A glutamate on one strand of the target, an HTH gntR-type domain-containing protein, marks the site where the CDR1 and CDR2 loops of a 122-residue nanobody converge. All structures here are modelled, and every effect on binding is a prediction drawn from them, not a measurement.

Target sequence: MGEIQRPGALYQQVAAEIRSGISTGEYKPGSPLPSESQLIERYKVSRPTVRKAIAALRAEGLIEVIHGKGSYVRALPAPAVTIERTITRSGTTFRTGHHAWEQAETPAIYRTATTAITGPLLGLAEEEALFGVDRLLTDPATGTRALHTVLIPFATADQAEQLAEAPDTEPEQIYAILTAAGHKLTWHETVSARMPLPDERSTLDIPDATPILHTARVTHGTDQRPLILEELRASADRAQLGYRITAYSPRTLRPA

Starting nanobody: EVQLVESGGGVVQPGGSLRLSCAASGFTFSRKAMYWYRQAAGIERELIASIYTAGYTDYVDSVKGRFTISRDNSENTMYLQMNSLRAEDTGLYYCARFNGRSGRDDKLAAYWGQGTLVTVSS

Here is the predicted structure of the unmutated complex.
């Protein structure tokens, strides 16, 4: 016989009441919650119960604790900064949207290998050689951070010696190099969200209970061959991704 | 369990040669990139050579042309042929297998050997 479940634990009931107060506007965004003592008195519960309720609400991303100042209803986020994802071309010059963001540090240049995830994206087995380049980008207007990674297969660099000599070449110039080598470039990008790894939270200044946006953009060349992979990571509460999408307009329609 | 065992270190005069070996077990060796590091006294370990599953190799500038990394997948063994040795090549040499992650956030080494000592002295 299954165990009979009792009503939610007392701290869960307190959390539900506070959550309702946030939802109805009794506790306004950006304002402090009542103190622990005031919550104890209001709900007639113990201090550990109040602390558990606060911990639950913090884990849900509804409140934040400011050391020395207490608990606050999380402020409404500022409008997200748009990271422009559209690639444009004028003659031999390519433009990407994040070229206007500042780089606080020099790029991290390293060697690595494909994984079970990046291998298939690049049409490679696992553990194939890559150059890697990480750039920490900062929007000067808002301070929003993004981490940009370029992964260049050694096979691609073999066909474009400039990339082997300078793997930290900027993506706009990489596209120009590949085009000059005879490739007709296209791009395929996937976007996902996940909870950040600890290093990502620290690097991108991501709040608790906040997902990371992750893009994977593959540059394809001649015969749809994958040439490079770019990844962009940004906090979902501070950034959004903007695309200009143009409908494909076939010049000839097939008659019925 | 993953094990990496280096051997072949020793004392050699400048201009001499040594061949290091790294015997690997506990994983599918042929499907993993393998690395050689060295550590001189008072210095952090530095990557000196890499060998990837498709046969690509890579070297730091200080050893290019003098050192050759290779692997024998049938014997689960990686090698480092060191020629034209110099006093500054003295140190403890480690083989390593990483998880293949990219970026500085993900580059924790997964497994190391115990190291083999190379001393280059006249």
């Amino acid at each position: 016989m299954g165990e009979i479940q009792r009503p939610g634990a007392l701290y869960q009931q307190v959390a539900a009441e506070i959550r309702s107060g946030i939802s109805t506007g009794e506790y306004k965004p950006g304002s402090p919650l009542p103190s622990e003592s005031q919550l104890i008195e209001r709900y007639k519960v113990s201090r550990p119960t109040v602390r558990k309720a606060i911990a639950a609400l913090r884990a849900e991303g509804l409140i934040e604790v400011i050391h020395g100042k207490g608990s606050y209803v999380r402020a409404l986020p500022a409008p997200a900064v748009t990271i422009e994802r559209t690639i444009t071309r004028s003659g031999t010059t390519f433009r990407t949207g994040h070229h206007a963001w500042e780089q606080a540090e020099t790029p991290a240049i390293y060697r690595t290998a494909t994984t079970a995830i990046t291998g298939p994206l690049l049409g490679l087995a696992e553990e194939e050689a890559l150059f890697g380049v990480d750039r920490l980008l900062t929007d000067p207007a808002t301070g929003t951070r993004a981490l940009h990674t370029v992964l260049i297969p050694f096979a691609t660099a073999d066909q474009a010696e400039q990339l082997a000599e300078a793997p930290d070449t900027e993506p706009e110039q990489i596209y120009a190099i590949l085009t000059a080598a005879g490739h007709k470039l296209t791009w395929h990008e996937t976007v996902s969200a996940r909870m950040p790894l600890p290093d990502e939270r620290s690097t991108l200044d991501i709040p608790d209970a906040t997902p990371i946006l992750h893009t994977a953009r593959v540059t394809h060349g001649t015969d749809q061959r994958p040439l490079i992979l770019e990844e962009l990571r940004a906090s979902a509460d501070r950034a959004q991704l903007g695309y200009r999408i143009t409908a494909y307009s076939p010049r000839t329609l097939r008659p019925a | 369990e993953v094990q990496l065992v280096e051997s072949g270190g020793g004392v050699v005069q400048p201009g001499g040669s040594l061949r290091l070996s790294c015997a690997a077990s506990g994983f599918t060796f042929s499907r993993k990139a393998m690395y050689w590091y060295r550590q001189a006294a008072g210095i952090e370990r530095e990557l000196i050579a890499s060998i990837y599953t498709a046969g690509y190799t890579d070297y730091v500038d200080s050893v290019k042309g003098r050192f050759t990394i290779s692997r024998d997948n049938s014997e689960n063994t990686m090698y480092l042929q060191m020629n034209s040795l110099r006093a500054e090549d003295t140190g403890l040499y480690y083989c390593a297998r990483f998880n293949g992650r990219s970026g500085r956030d993900d580059k924790l080494a997964a497994y190391w050997g115990q190291g083999t000592l190379v001393t280059v002295s006249s």

Numbering is sequential along each chain and follows no antibody scheme. Each mutant is compared with the parent sequence, the best design up to that point, and its changes are kept only if it ranks higher.

## Mutant 1: position 31

Binder Arg31 in CDR1, which grazes target Glu126 and Glu127, changes to Phe. This is predicted to render the binder less potent at binding the target. The mutant cannot be placed reliably, but losing a positive charge beside two glutamates is a plausible cost.

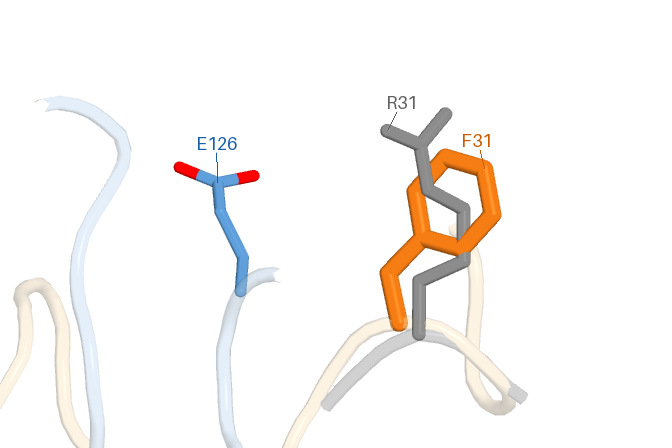
Arg31 to Phe near target Glu126, laid onto the parent pose, with the old side chain gray, the new one orange and target residues blue. Throughout, dashed lines are the polar contacts of just the one model drawn; only those that persist from model to model count as bonds in the text.

## Mutant 2: positions 33 and 100

The binder changes are Ala33 to Gly in CDR1 and Gly100 to Glu in CDR3. Ala33 rests against target Glu127 and hydrogen-bonds to it through the backbone, while Gly100 skims target Ala113, Thr114, Thr115 and Glu127. Following both changes, the complex shows impaired binding in the model. No dependable pose emerges; Glu100 may repel Glu127, or the lost alanine methyl may matter.

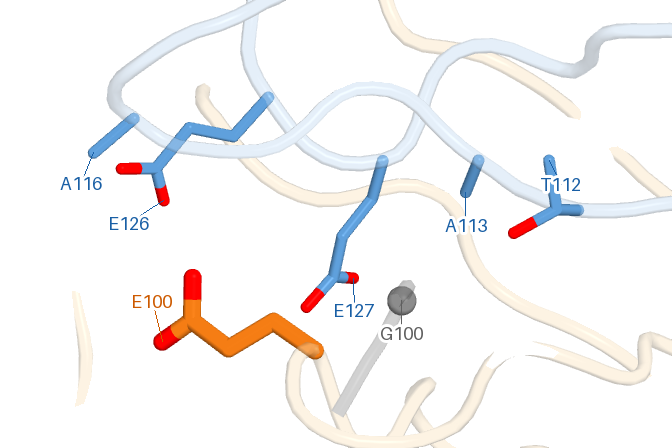
Gly100 to Glu, with target Thr112, Ala113, Ala116, Glu126 and Glu127.

## Mutant 3: positions 54 and 103

Binder Ala54 in CDR2 becomes Ser and Gly103 in CDR3 becomes Ala; the originals lightly touch target Glu128 and Tyr110, respectively. For this pair, the model expects binding to fall. The pose is uncertain, so contacts cannot explain the loss.

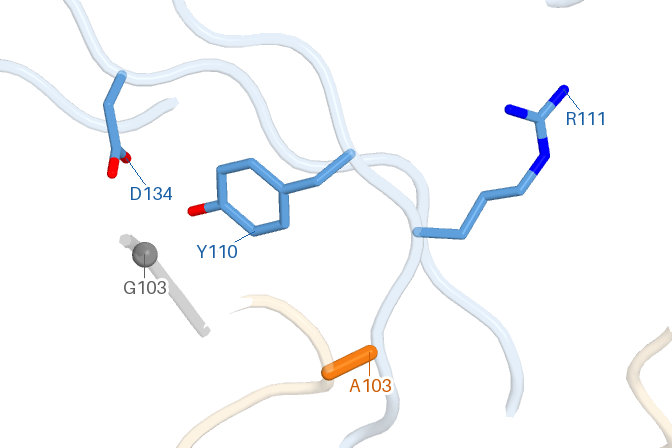
Gly103 to Ala, laid onto the parent pose, with target Tyr110, Arg111 and Asp134.

## Mutant 4: positions 105 and 107

CDR3 takes two changes, Asp105 to Glu and Lys107 to Asp. Asp105 lies near the similarly charged target Asp199, and Lys107 has no consistent contact. This variant is predicted to show stronger binding than the parent sequence, and both changes are kept.

The binder shifts: its Glu105 brushes target Tyr110 and Arg111, its Phe98 settles against target Glu127, and its Asp107 has no steady partner. Relief of charge repulsion may contribute, although neither change is isolated.

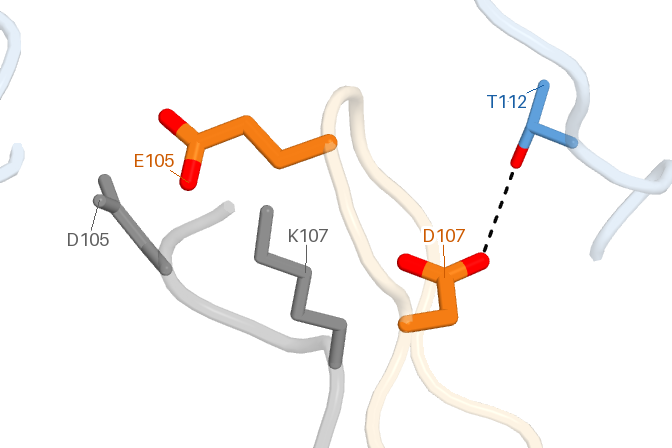
Asp105 to Glu and Lys107 to Asp, with target Thr112 and the old binder laid onto the new pose.

## Mutant 5: positions 31 and 58

Binder Arg31, now grazing only target Glu127, becomes Lys. Asp58 in CDR2, which lies against target Arg111 and Phe154 and forms a salt bridge with the arginine, becomes Tyr. Once both changes are made, the binder is expected to grip the target more tightly, so both carry forward.

Tyr58 hydrogen-bonds to Arg111 and packs against both target residues, while Lys31 stays peripheral. The ring may offer more packing surface while remaining a polar partner, but the gain belongs to the pair.

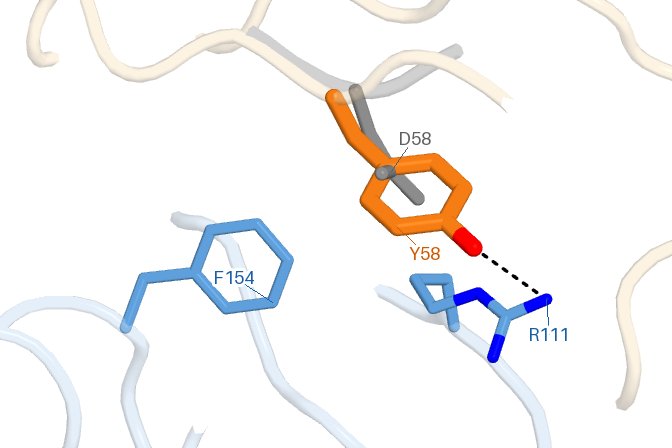
Asp58 to Tyr, with target Arg111 and Phe154.

## Mutant 6: positions 31 and 54

Binder Lys31, at the edge of target Glu127, changes to Asp, and Ala54, now packed against target Glu128, changes to Gln. Applied to the parent sequence, the pair strongly disfavors predicted binding. Both positions keep their contacts, but binder Thr53 loses its hydrogen bond to the backbone of target Glu126. Repulsion from Asp31, crowding by Gln54 or both could be responsible.

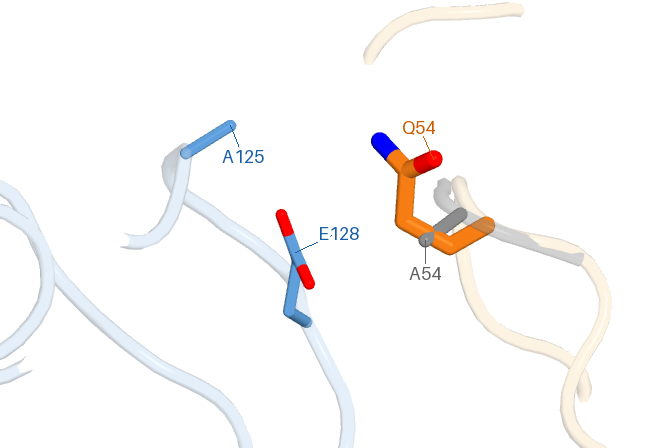
Ala54 to Gln, with target Ala125 and Glu128.

## Mutant 7: position 98

Binder Phe98 in CDR3, whose ring leans on target Ala113 and Glu127, becomes Gly. In the model, this renders the binder more potent at binding, and Gly98 joins the parent sequence.

Gly98 scarcely reaches Glu127, but new backbone hydrogen bonds link binder Gly100 to target Glu127 and binder Glu105 to target Arg111. Binder Lys32 and Tyr58 stop packing against target Glu127 and Phe154, respectively. Removing the ring may let the CDR3 backbone fit the target's strands better.

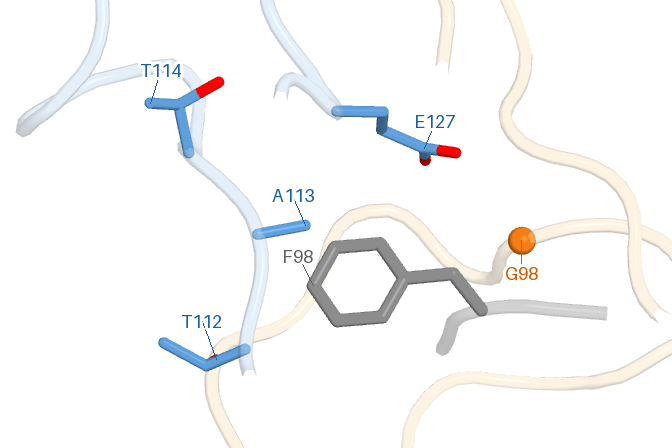
Phe98 to Gly, with target Thr112, Ala113, Thr114 and Glu127.

## Mutant 8: position 56

Binder Tyr56 in CDR2 changes to Arg. The tyrosine covers the target's helical residues Phe154, Ala155 and Asp158 and hydrogen-bonds to the last. Following this change, the complex shows greatly impaired computed binding.

Arg56 keeps the Phe154 contact and forms a salt bridge with Asp158, but the other packing disappears, as does the backbone pairing of binder Glu105 with target Arg111. A matching charge apparently cannot replace the ring's broad surface.

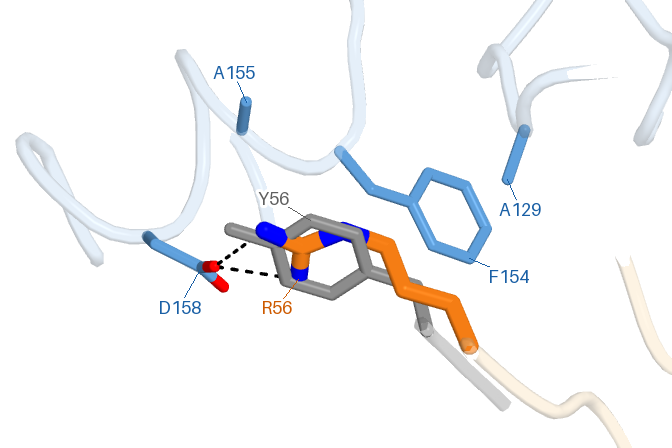
Tyr56 to Arg, with target Ala129, Phe154, Ala155 and Asp158.

## Mutant 9: position 104

Binder Arg104 in CDR3, which rests on target Tyr110 and forms a salt bridge with target Asp134, becomes Trp. For this change, the model expects binding to fall.

Trp104 packs against target Ala108 and Tyr110 and hydrogen-bonds to Asp134, probably a poor exchange for the charge pair. Binder Lys32 and Ala33 gain packing against target Glu127, but the Lys32 salt bridge to it and the Glu105 backbone pairing are lost.

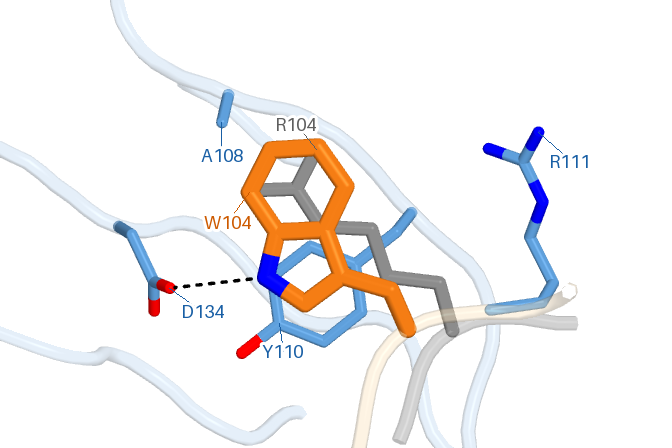
Arg104 to Trp, with target Ala108, Tyr110, Arg111 and Asp134.

## Mutant 10: position 54

Binder Ala54, which sits against target Glu128, changes to Tyr. This variant is predicted to show much weaker binding than the parent sequence. It has no trustworthy pose, but the losses in the Ser54 and Gln54 double mutants are also consistent with little room for more than a methyl group.

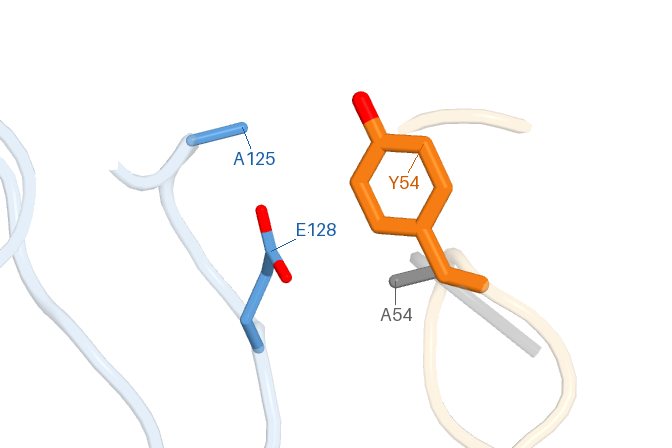
Ala54 to Tyr, with target Ala125 and Glu128.

## Mutant 11: positions 56 and 105

Binder Tyr56, on the target's helical patch, becomes Ile, and binder Glu105 reverts to Asp. Glu105 packs against target Tyr110 and Arg111, holding the latter by a salt bridge and hydrogen bonds to its backbone. Once both changes are made, the binder is expected to grip far more loosely.

Ile56 contacts target Ala129 and Phe154 but leaves Ala155 and Asp158. Asp105 keeps the salt bridge and a hydrogen bond, without the packing or backbone pairing. Either shortened side chain could explain the drop, which occurs despite new contacts from binder Thr53 and Tyr58 to target Glu128 and Phe154, respectively.

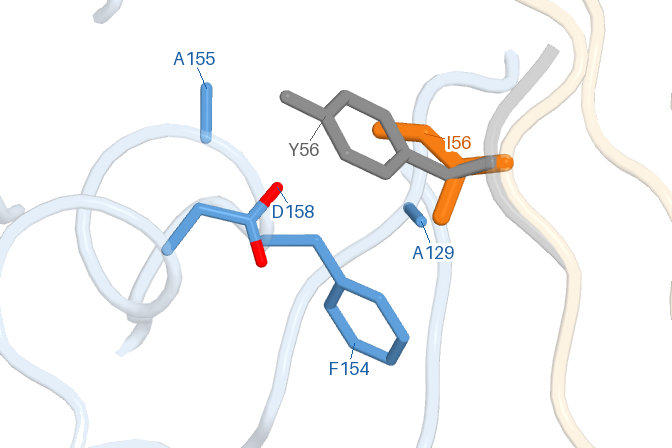
Tyr56 to Ile, with target Ala129, Phe154, Ala155 and Asp158.

## Mutant 12: positions 99 and 103

In CDR3, Asn99, which grazes target Glu127, becomes Thr, and Gly103, whose backbone hydrogen-bonds to target Thr112, becomes Ser. Applied to the parent sequence, these changes disfavor modelled binding. Both contacts persist, while at Glu127 binder Lys32 loses its salt bridge and Ala33 gains packing. The contacts offer no clear explanation.

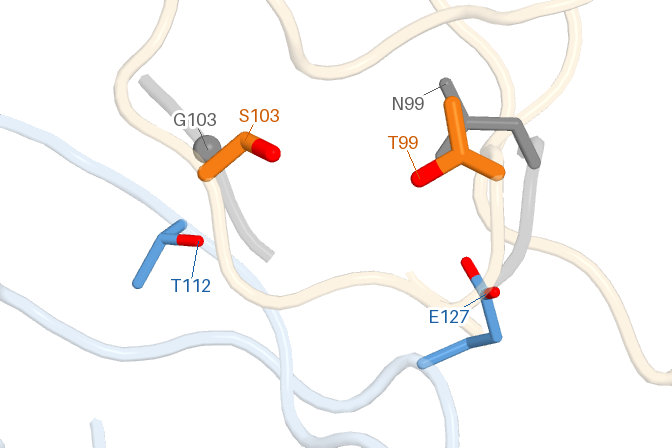
Gly103 to Ser and Asn99 to Thr, with target Thr112 and Glu127.

## Mutant 13: position 98

Binder Gly98, in marginal contact with target Glu127, changes to Arg. This is predicted to leave the binder neither more nor less potent, so Gly98 stays.

Arg98 finds no lasting partner. Binder Gly100, Glu105 and Leu108 lose contacts, while Lys32 and Tyr58 regain packing. Since a long side chain is tolerated, the drawback of Phe98 probably lies in its rigid ring more than its size.

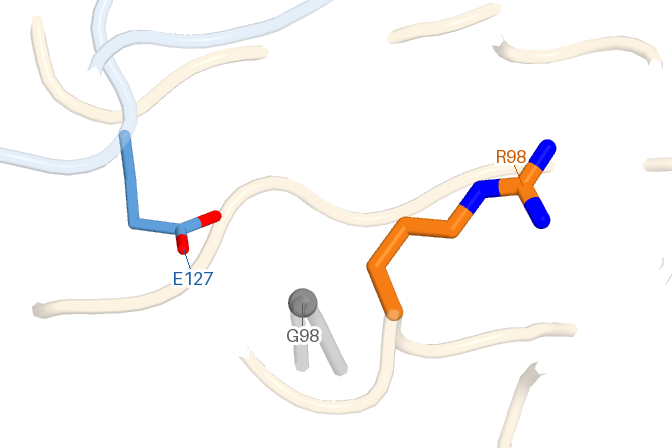
Gly98 to Arg, with target Glu127.

## Mutant 14: position 53

Binder Thr53 in CDR2, which hydrogen-bonds to the backbone of target Glu126 and Glu127 and packs against the latter, becomes Arg. Following this change, predicted binding is essentially unchanged, and Thr53 is retained.

Arg53 keeps the backbone pairing with Glu127 and lies along it and target Ala125. This packing and a new backbone hydrogen bond from binder Ala54 to target Glu128 may offset the losses, which include the threonine's side-chain bonds, the Lys32 salt bridge and the Glu105 backbone pairing.

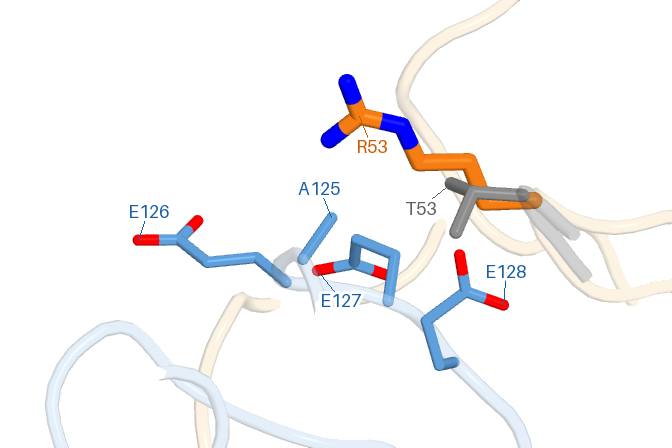
Thr53 to Arg, with target Ala125, Glu126, Glu127 and Glu128.

## Mutant 15: position 52

Binder Tyr52 in CDR2, which spans target Ala113, Glu128 and Ala129, changes to Arg. Here the model expects binding to fall sharply. No reliable pose is available, but a surface formed partly by alanines plausibly suits an aromatic ring better than a charged side chain.

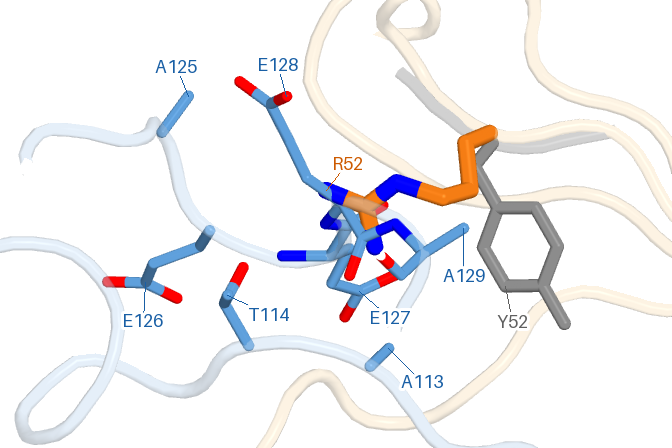
Tyr52 to Arg, laid onto the parent pose, with target residues including Ala113, Glu128 and Ala129.

## Mutant 16: position 101

Binder Arg101 in CDR3, which only brushes target Thr115, becomes His. The variant is predicted to bind on par with the parent sequence, so Arg101 remains.

His101 makes the same faint contact, suggesting a peripheral position. Binder Lys32, Ala33 and Tyr58 gain packing, while the Lys32 salt bridge and Glu105 backbone pairing again lapse without net cost.

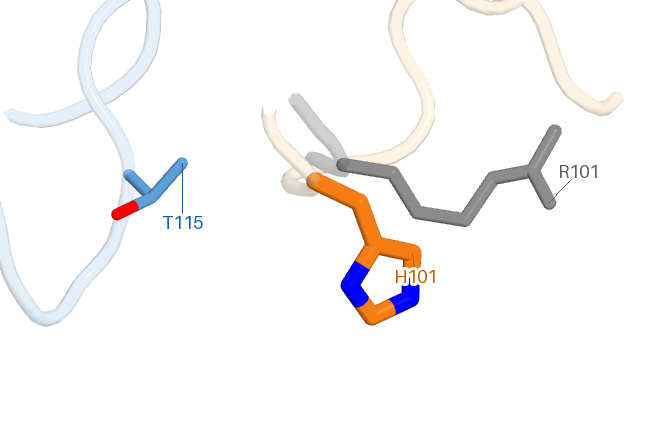
Arg101 to His, with target Thr115.

## Final design and target preferences

The best design is mutant 7, which carries Arg31 to Lys, Asp58 to Tyr, Phe98 to Gly, Asp105 to Glu and Lys107 to Asp. Its predicted binding is far better than that of the starting nanobody, and its interface is modelled with moderate confidence.

Final sequence: EVQLVESGGGVVQPGGSLRLSCAASGFTFSKKAMYWYRQAAGIERELIASIYTAGYTYYVDSVKGRFTISRDNSENTMYLQMNSLRAEDTGLYYCARGNGRSGREDDLAAYWGQGTLVTVSS

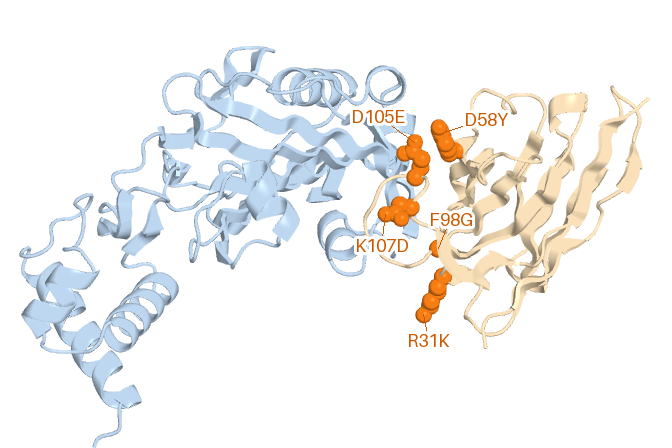
The final complex, with the target pale blue, the binder pale orange and side chains that differ from the start as orange spheres.

The predictions favor a CDR2 with Tyr52 on the target's strand alanines, Tyr56 on its helical patch and a small Ala54 against its Glu128. In CDR3 they favor Arg104 opposite target Asp134. Binder Tyr58 and Glu105 appear to suit target Arg111, although neither is tested alone. Target Glu127 is held by binder Lys32 and the backbone of residues 33, 53 and 100, though the salt bridge itself seems dispensable.

Binder positions 53 and 98 tolerate Arg, and 101 tolerates His. The predictions argue against Phe at 31 or 98, Trp at 104 and, most strongly, bulk at 54 or Arg in place of the rings at 52 and 56.